# Nanobody variants against a plasmid stabilization system protein

The target is a plasmid stabilization system protein from Hyphomicrobiales.

Target sequence: MTKVTLSREAIEDLVRIGDYIFPSNPVRADTFVTELESKCLQLAKMPLAFSKVPHSSAAHIRRRPHGSYLIFYEILDAELVVLRILHGAQDYESILFPDD

Starting nanobody, numbered sequentially along its chain: QVQLQESGGGLVQAGGSLRLSCAASGRTDSILAMGWYRQAPGKEREFVATIIGDRITHYADSVKGRFTISRDNAKNTVYLQMNSLKPEDTAVYYCAAALEVVLPRFSQPSEYDYWGQGTQVTVSS

Computed backbone of the complex, before any changes:
């Protein structure tokens, strides 16, 4: 079974997403964060199912959409690492590839 | 390099409350999740609650609605507020800390890197 690990940055992203929703809908903040975690876990069963990010220096980063958010992950040996969970309207390429 | 110390255990009557504390010391900036497990005599260690950051919480079905996990990041301390205690809650309660969050994060104690020594909670009828 492929191990699914959340990076520190992905965890902070989840907290931020929950905090964004919470003022207007506290119940939905919890359910949406839970949905995102479930979608991350599901990647273990289909790690290659989603498209790679089209970037010249990042041949192995993939993205899975869920709602308005994108789950960015990579596969390293026997481990799947969730790198970030970002809103699709953000400049996520600058976040993912800051040195480019 | 991380040390965990539980406190707040004791003897309490059914229906009562206790608040457990777990103080983390050492290189605590690397901790991504903390949680509570418990072990009754003759049973395997079972999941009670976990917190990621200071807001993302999960609970075992057996304690949901009665127990609340919280975290004070300024003090590197995690709390377990236990209300409406039942005799079946009697166990040694262990604090645990993880340097990574592996999904599903609630299934196995091996997902945690550091453990406290445990604190006894005894609920009398």
């Amino acid at each position: 079974m492929t191990k699914v690990t959340l990076s520190r940055e992905a965890i902070e992203d989840l907290v931020r997403i929950g905090d964004y929703i919470f003022p207007s809908n506290p119940v939905r903040a919890d359910t949406f964060v839970t949905e995102l975690e479930s979608k991350c876990l599901q990647l273990a069963k289909m790690p290659l199912a989603f498209s790679k990010v089209p970037h010249s220096s990042a041949a192995h980063i993939r993205r899975r959409p869920h709602g308005s958010y994108l789950i960015f992950y990579e596969i390293l040996d026997a481990e799947l690492v969730v790198l970030r969970i970002l809103h699709g309207a953000q400049d996520y390429e600058s976040i993912l590839f800051p040195d480019d | 390099q991380v040390q965990l110390q539980e406190s707040g255990g004791g003897l309490v009557q059914a229906g009562g409350s206790l608040r457990l504390s777990c103080a983390a010391s050492g290189r605590t900036d690397s901790i991504l999740a903390m949680g509570w497990y418990r072990q009754a005599p003759g049973k395997e260690r079972e999941f009670v609650a976990t917190i990621i950051g200071d807001r993302i919480t999960h609970y075992a079905d057996s304690v949901k609605g009665r127990f609340t996990i919280s975290r004070d990041n300024a003090k590197n301390t995690v709390y377990l507020q236990m209300n409406s205690l039942k005799p079946e809650d009697t166990a040694v309660y262990y604090c645990a800390a993880a340097l990574e969050v592996v999904l599903p994060r609630f299934s196995q104690p091996s997902e945690y890197d550091y453990w406290g020594q445990g604190t006894q909670v005894t609920v009398s009828s």

All structures and effects here are computed rather than measured, with each effect reflecting how a model rates the predicted interface.

## The surface around target Ile11 and Val15

Design 1. Binder Ile52 and Val101 both rest against target Ile11. Val101 also packs with target Leu6 and hydrogen-bonds to it backbone to backbone, while binder Glu100 forms a salt bridge with target Lys3. What does p.Ile52Thr + p.Glu100Tyr + p.Val101Phe do?

Prediction: Predicted affinity decreases sharply, and the starting nanobody remains the parent sequence. No reliable complex emerges, so contacts cannot show which mutation is responsible.

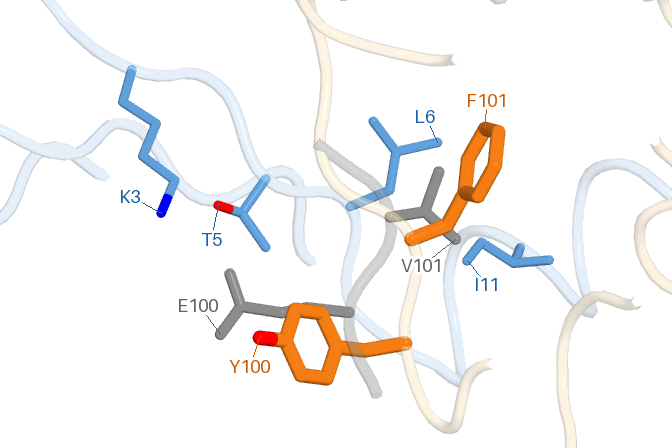
Mutations p.Val101Phe and p.Glu100Tyr, with old side chains gray, new ones orange, and target Lys3, Thr5, Leu6 and Ile11 blue. Here and below, any dashes link polar atoms that lie close in one sampled model; the description keeps to bonds found in a majority of the models.

Design 2. In CDR2, binder Ile56 lies on the target's helical residues Leu14, Val15 and Val33. How does p.Ile56Tyr fare?

Prediction: Predicted affinity increases, and this becomes the parent sequence. The tyrosine covers target Val15, Gly18 and Val33 and hydrogen-bonds to Asp19 and the backbones of Gly18 and Asp19. It probably helps by adding polar contacts while still covering a nonpolar patch.

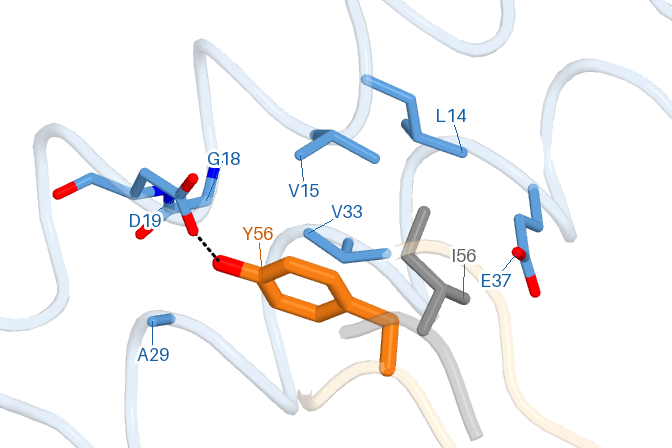
Mutation p.Ile56Tyr with target Leu14, Val15, Gly18, Asp19 and Val33.

## CDR3 and the target's N-terminal strand

Design 3. Binder Pro104 leans on target Leu41. What follows from p.Pro104Asn?

Prediction: Predicted affinity is essentially unchanged, so the mutation is set aside. Asparagine keeps the Leu41 contact, touches target Val4 and hydrogen-bonds to the backbones of Thr2 and Val4. These bonds may only offset the loss of proline's rigidity.

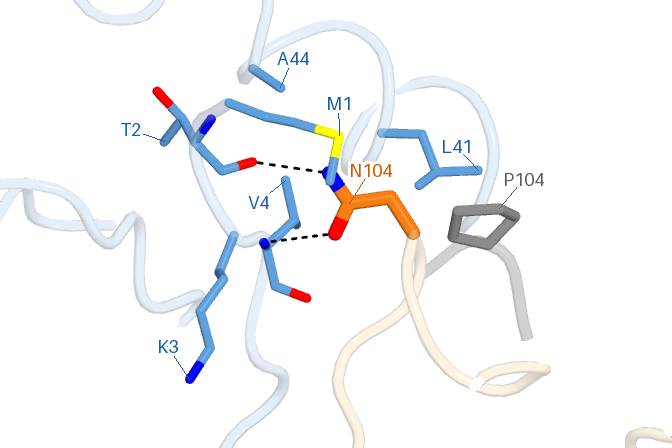
Mutation p.Pro104Asn beside target Thr2, Val4 and Leu41.

Design 4. Binder Val102 sits against target Lys3. What is the effect of p.Val102Glu?

Prediction: There is a large decrease in predicted affinity, and valine stays. Glutamate still touches Lys3 and adds a salt bridge to it, so the contacts do not explain the loss. Because binder Val101 and Leu103 both bond to the target strand's backbone, a β-branched valine between them may help hold the extended shape needed for pairing.

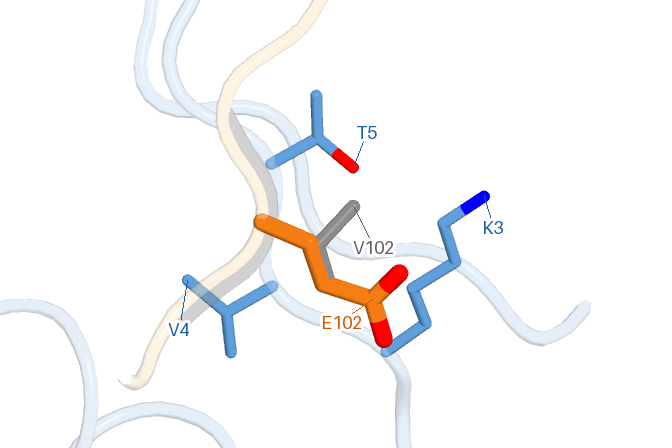
Mutation p.Val102Glu alongside target Lys3, Val4 and Thr5.

Design 5. Binder Pro104 touches target Leu41, whereas binder Phe106 and Asp113 have no lasting contact with the target. What happens with p.Pro104Asn + p.Phe106Ile + p.Asp113Asn?

Prediction: The combination increases predicted affinity, and all three mutations enter the parent sequence. Asn104 again bonds to the backbones of target Thr2 and Val4, and it packs against Lys3, Val4 and Leu41. The other two residues still make no steady contact. Since p.Pro104Asn alone is neutral, the gain probably involves one or both of them, perhaps through loop shape.

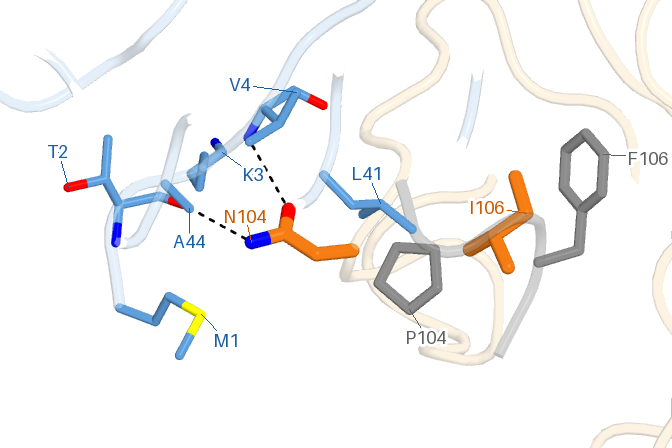
Mutations p.Pro104Asn and p.Phe106Ile, shown with target Thr2, Lys3, Val4 and Leu41.

Design 6. Binder Val101 pairs with the backbone of target Leu6 and nestles against Leu6 and Ile11. How does the interface respond to p.Val101Gln?

Prediction: Predicted affinity decreases steeply, so the parent sequence stands. The nanobody can no longer be placed with confidence. A long polar side chain probably fits poorly at this hydrophobic junction of strand and helix.

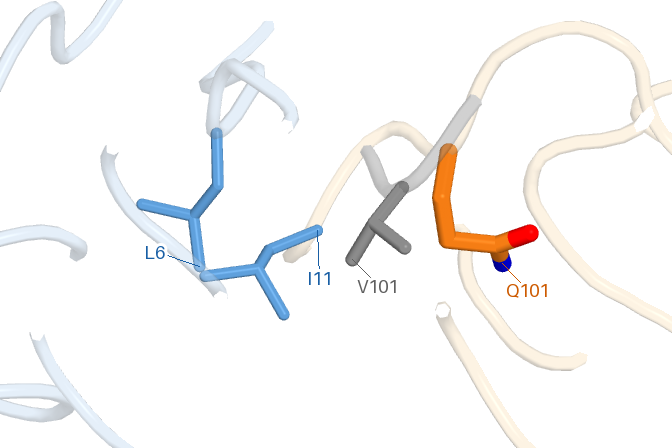
Mutation p.Val101Gln with target Leu6 and Ile11.

## The helical face and the strand beside it

Design 7. In the parent sequence, binder Tyr56 contacts target Leu14, Val15 and Val33 and hydrogen-bonds to the Leu14 backbone. What does p.Tyr56Leu do?

Prediction: An increase in predicted affinity makes this the parent sequence. Leucine packs against target Val33 and Glu37, while binder Asp54 gains contact with target Val15, and binder Arg55 with target Gly18. Leucine's shape may let CDR2 settle better than tyrosine or isoleucine does, outweighing the lost hydrogen bond.

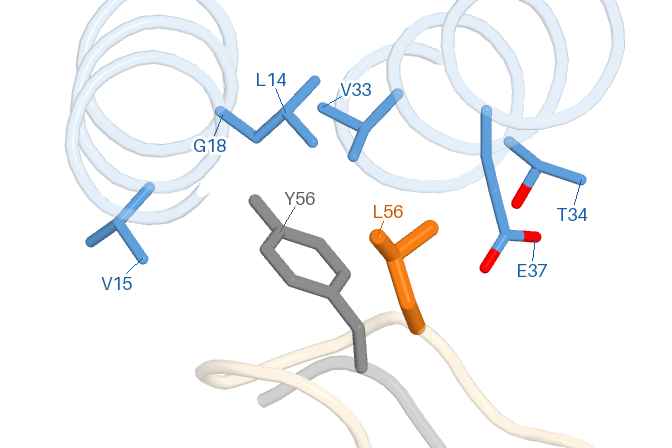
Mutation p.Tyr56Leu among target Leu14, Val15, Val33 and Glu37.

Design 8. Binder Asp29 makes a backbone hydrogen bond to target Arg8, binder Leu56 meets target Val33 and Glu37, and binder Asn104 bonds to target Thr2 and Val4. What results from p.Asp29Gln + p.Leu56Gln + p.Asn104Ile?

Prediction: Predicted affinity decreases greatly, and none is kept. The modelled complex is too uncertain to give contacts. Isoleucine cannot make asparagine's side-chain hydrogen bonds, and glutamine is more polar than leucine, but the separate effects are unknown.

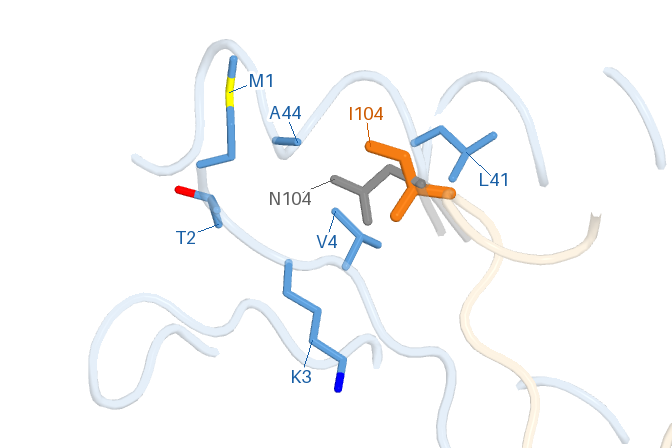
Mutation p.Asn104Ile with target Thr2, Val4 and Leu41.

Design 9. Binder Val102 contacts target Lys3. How does an aromatic replacement, p.Val102Tyr, compare?

Prediction: It decreases predicted affinity and is dropped. Tyrosine reaches target Thr5 as well as Lys3, so wider contact is not enough. As with glutamate, the cost may lie in giving up a compact, strand-favoring residue.

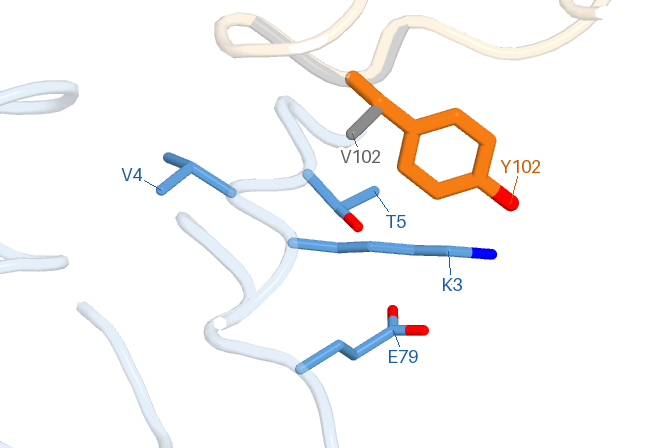
Mutation p.Val102Tyr near target Lys3, Thr5 and Glu79.

## Around target Arg8, Ile11 and Glu12

Design 10. In CDR1, binder Ile31 only grazes target Arg8. What comes of p.Ile31Arg?

Prediction: Predicted affinity stays about level, and the parent sequence is retained. Arginine forms a salt bridge with target Glu12, and binder Asp29 forms one with target Arg8. However, binder Asp29 and Ser30 lose their backbone bonds to Arg8, and binder Leu32 leaves target Ile11. The gains and losses appear to cancel.

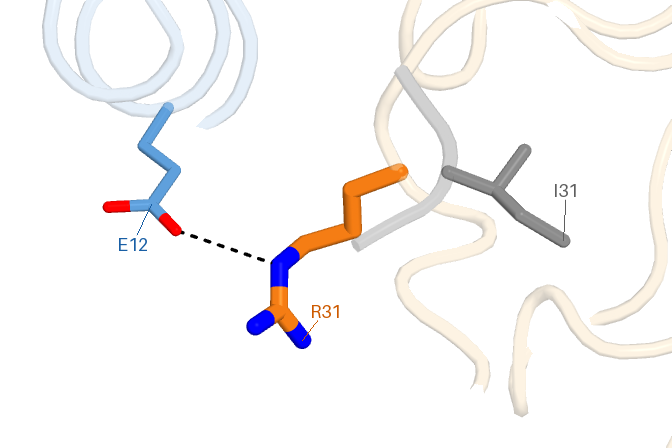
Mutation p.Ile31Arg near target Glu12, with the old binder overlaid on the new pose.

Design 11. Binder Asp54 touches target Val15 near the like-charged Asp19. Binder Leu56 lies on target Val33 and Glu37, and binder Val101 on target Leu6 and Ile11. What does p.Asp54Asn + p.Leu56Ile + p.Val101Thr bring?

Prediction: Together they decrease predicted affinity and are discarded. Asn54 removes the charge repulsion but only brushes Val15, Ile56 adds target Leu14, and Thr101 preserves valine's contacts. Looser packing at 54 or a hydroxyl in the nonpolar site at 101 could contribute, though no mutation is isolated.

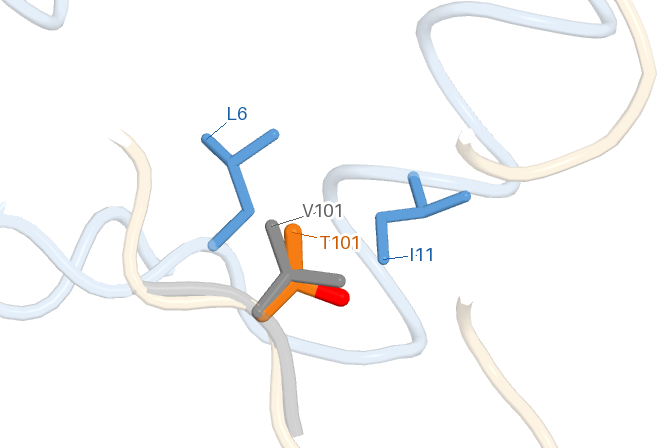
Mutation p.Val101Thr against target Leu6 and Ile11.

Design 12. Binder Asp29 hydrogen-bonds through its backbone to target Arg8. What is expected of p.Asp29Tyr?

Prediction: Predicted affinity hardly moves, and aspartate stays. Tyrosine makes the same backbone bond, which suggests that the side chain matters little here.

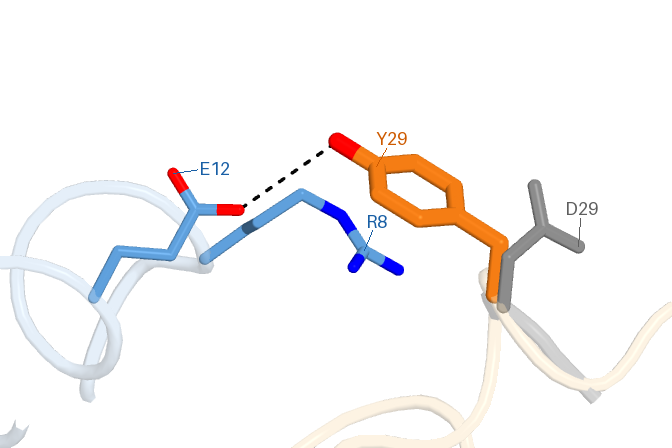
Mutation p.Asp29Tyr with target Arg8 and Glu12.

## The CDR3 loop near target Leu41

Design 13. Binder Asn104 bonds to the backbones of target Thr2 and Val4 and touches Lys3, Val4 and Leu41. How does p.Asn104Leu fare?

Prediction: A large decrease in predicted affinity leaves asparagine in place. Leucine touches target Met1 and Leu41 but loses the strand contacts. Exposed backbone groups probably suit a small amide better than a bulky hydrocarbon.

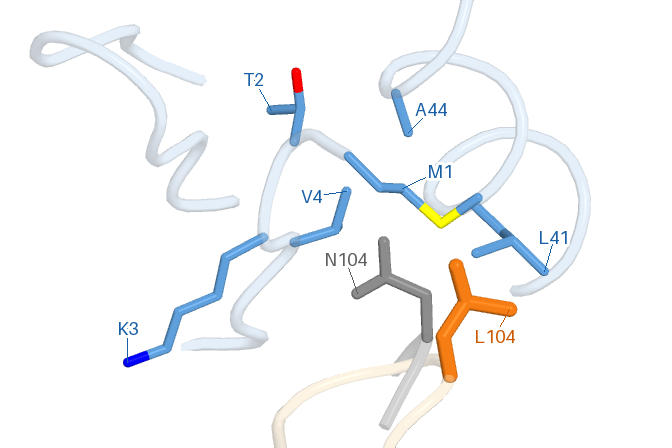
Mutation p.Asn104Leu beside target Met1, Thr2, Val4 and Leu41.

Design 14. With binder Asn104 again bridging the target's N-terminal backbone and Leu41, what does p.Asn104Met do?

Prediction: Predicted affinity decreases, and the parent sequence is kept. Methionine retains only the Leu41 contact, and binder Arg105 no longer packs against target Lys3. Flexibility may make methionine easier to accommodate than leucine, but it offers neither asparagine's hydrogen bonds nor proline's compact rigidity.

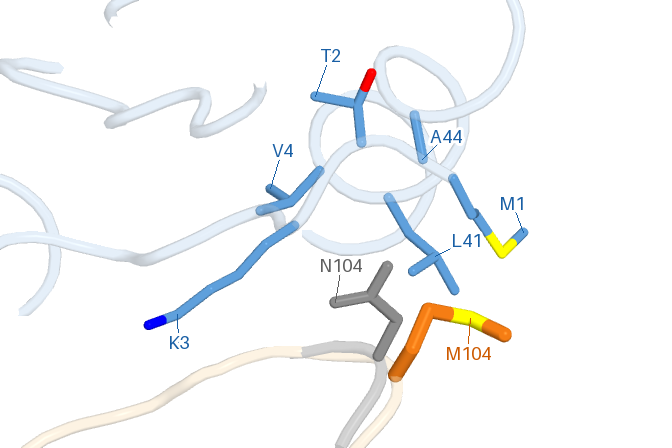
Mutation p.Asn104Met with target Thr2, Lys3, Val4 and Leu41.

Design 15. Binder Ile106 has no persistent partner on the target. What follows from p.Ile106Leu?

Prediction: Predicted affinity is much the same, so isoleucine remains. Leucine finds no steady partner either, and these similar side chains seem interchangeable here.

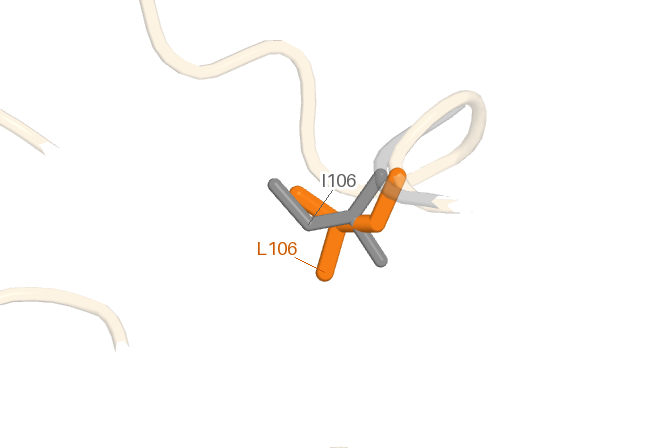
Mutation p.Ile106Leu, with no target residue close enough to draw.

## CDR2 near target Asp19

Design 16. Binder Asp54 rests on target Val15, binder Leu56 meets target Val33 and Glu37, and binder Ile106 makes no stable contact. What happens with p.Asp54Tyr + p.Leu56Ile + p.Ile106Pro?

Prediction: Predicted affinity decreases strongly, and none carries forward. Tyr54 keeps Val15 and hydrogen-bonds to target Asp19, Ile56 trades Glu37 for target Leu14, and binder Arg55 loses target Ala29. These shifts do not clearly explain so large a loss. Proline might distort CDR3, but it is not tested alone.

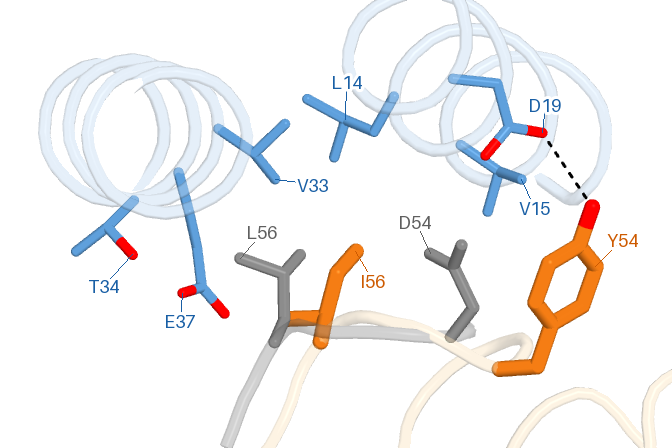
Mutations p.Leu56Ile and p.Asp54Tyr with target Leu14, Val15, Asp19, Val33 and Glu37.

Design 17. Binder Arg55 forms salt bridges with target Asp19 and Asp30 while lying across Gly18, Ala29 and Val33. Binder Leu32 touches target Arg8 and Ile11, and binder Val102 touches target Lys3. What is the effect of p.Leu32Ile + p.Arg55Asn + p.Val102Gln?

Prediction: The set sharply decreases predicted affinity and is not adopted. Ile32 and Gln102 keep the same partners, but the short, neutral Asn55 only skims target Val15 and Asp19. The lost salt bridges are a plausible cause, although other replacements of Val102 are costly by themselves.

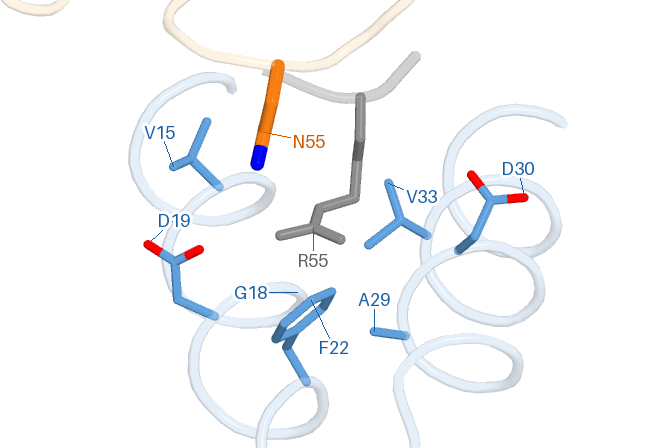
Mutation p.Arg55Asn among target Val15, Gly18, Asp19, Ala29, Asp30 and Val33.

## The whole interface

Design 7 is the best overall, with predicted affinity far above that of the starting nanobody. It carries p.Ile56Leu + p.Pro104Asn + p.Phe106Ile + p.Asp113Asn, and its interface is modelled with confidence.

Its sequence: QVQLQESGGGLVQAGGSLRLSCAASGRTDSILAMGWYRQAPGKEREFVATIIGDRLTHYADSVKGRFTISRDNAKNTVYLQMNSLKPEDTAVYYCAAALEVVLNRISQPSEYNYWGQGTQVTVSS

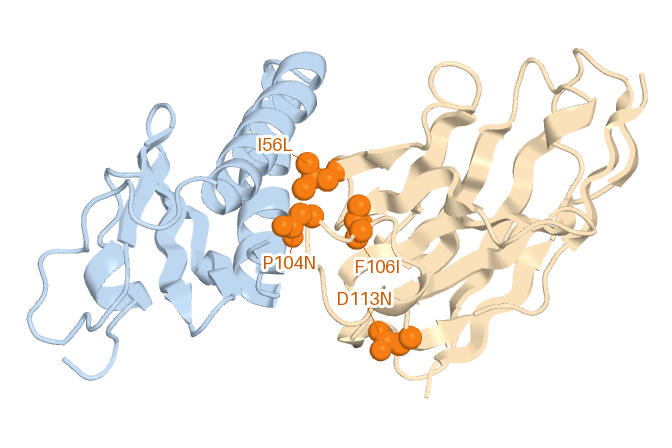
The final complex, with the target pale blue, the binder pale orange and side chains that differ from the start as orange spheres.

Along the target's strand, the predictions favor a CDR3 that pairs backbone to backbone, binder Val101 with target Leu6 and binder Leu103 with target Val4. Compact, nonpolar valine is preferred at binder positions 101 and 102. At 104, asparagine can bond to the target backbone, although proline does about as well in a direct comparison.

On the helices, they favor binder Leu56 against target Val33 and Glu37. Keeping binder Arg55 near target Asp19 and Asp30 also looks useful, though that evidence comes from combined mutations. Binder positions 29 and 31 tolerate the replacements tried.

The predictions argue against a long polar residue at 101, glutamate or tyrosine at 102, and bulky hydrophobic residues at 104. On this target, an added salt bridge or wider contact does not by itself raise predicted affinity.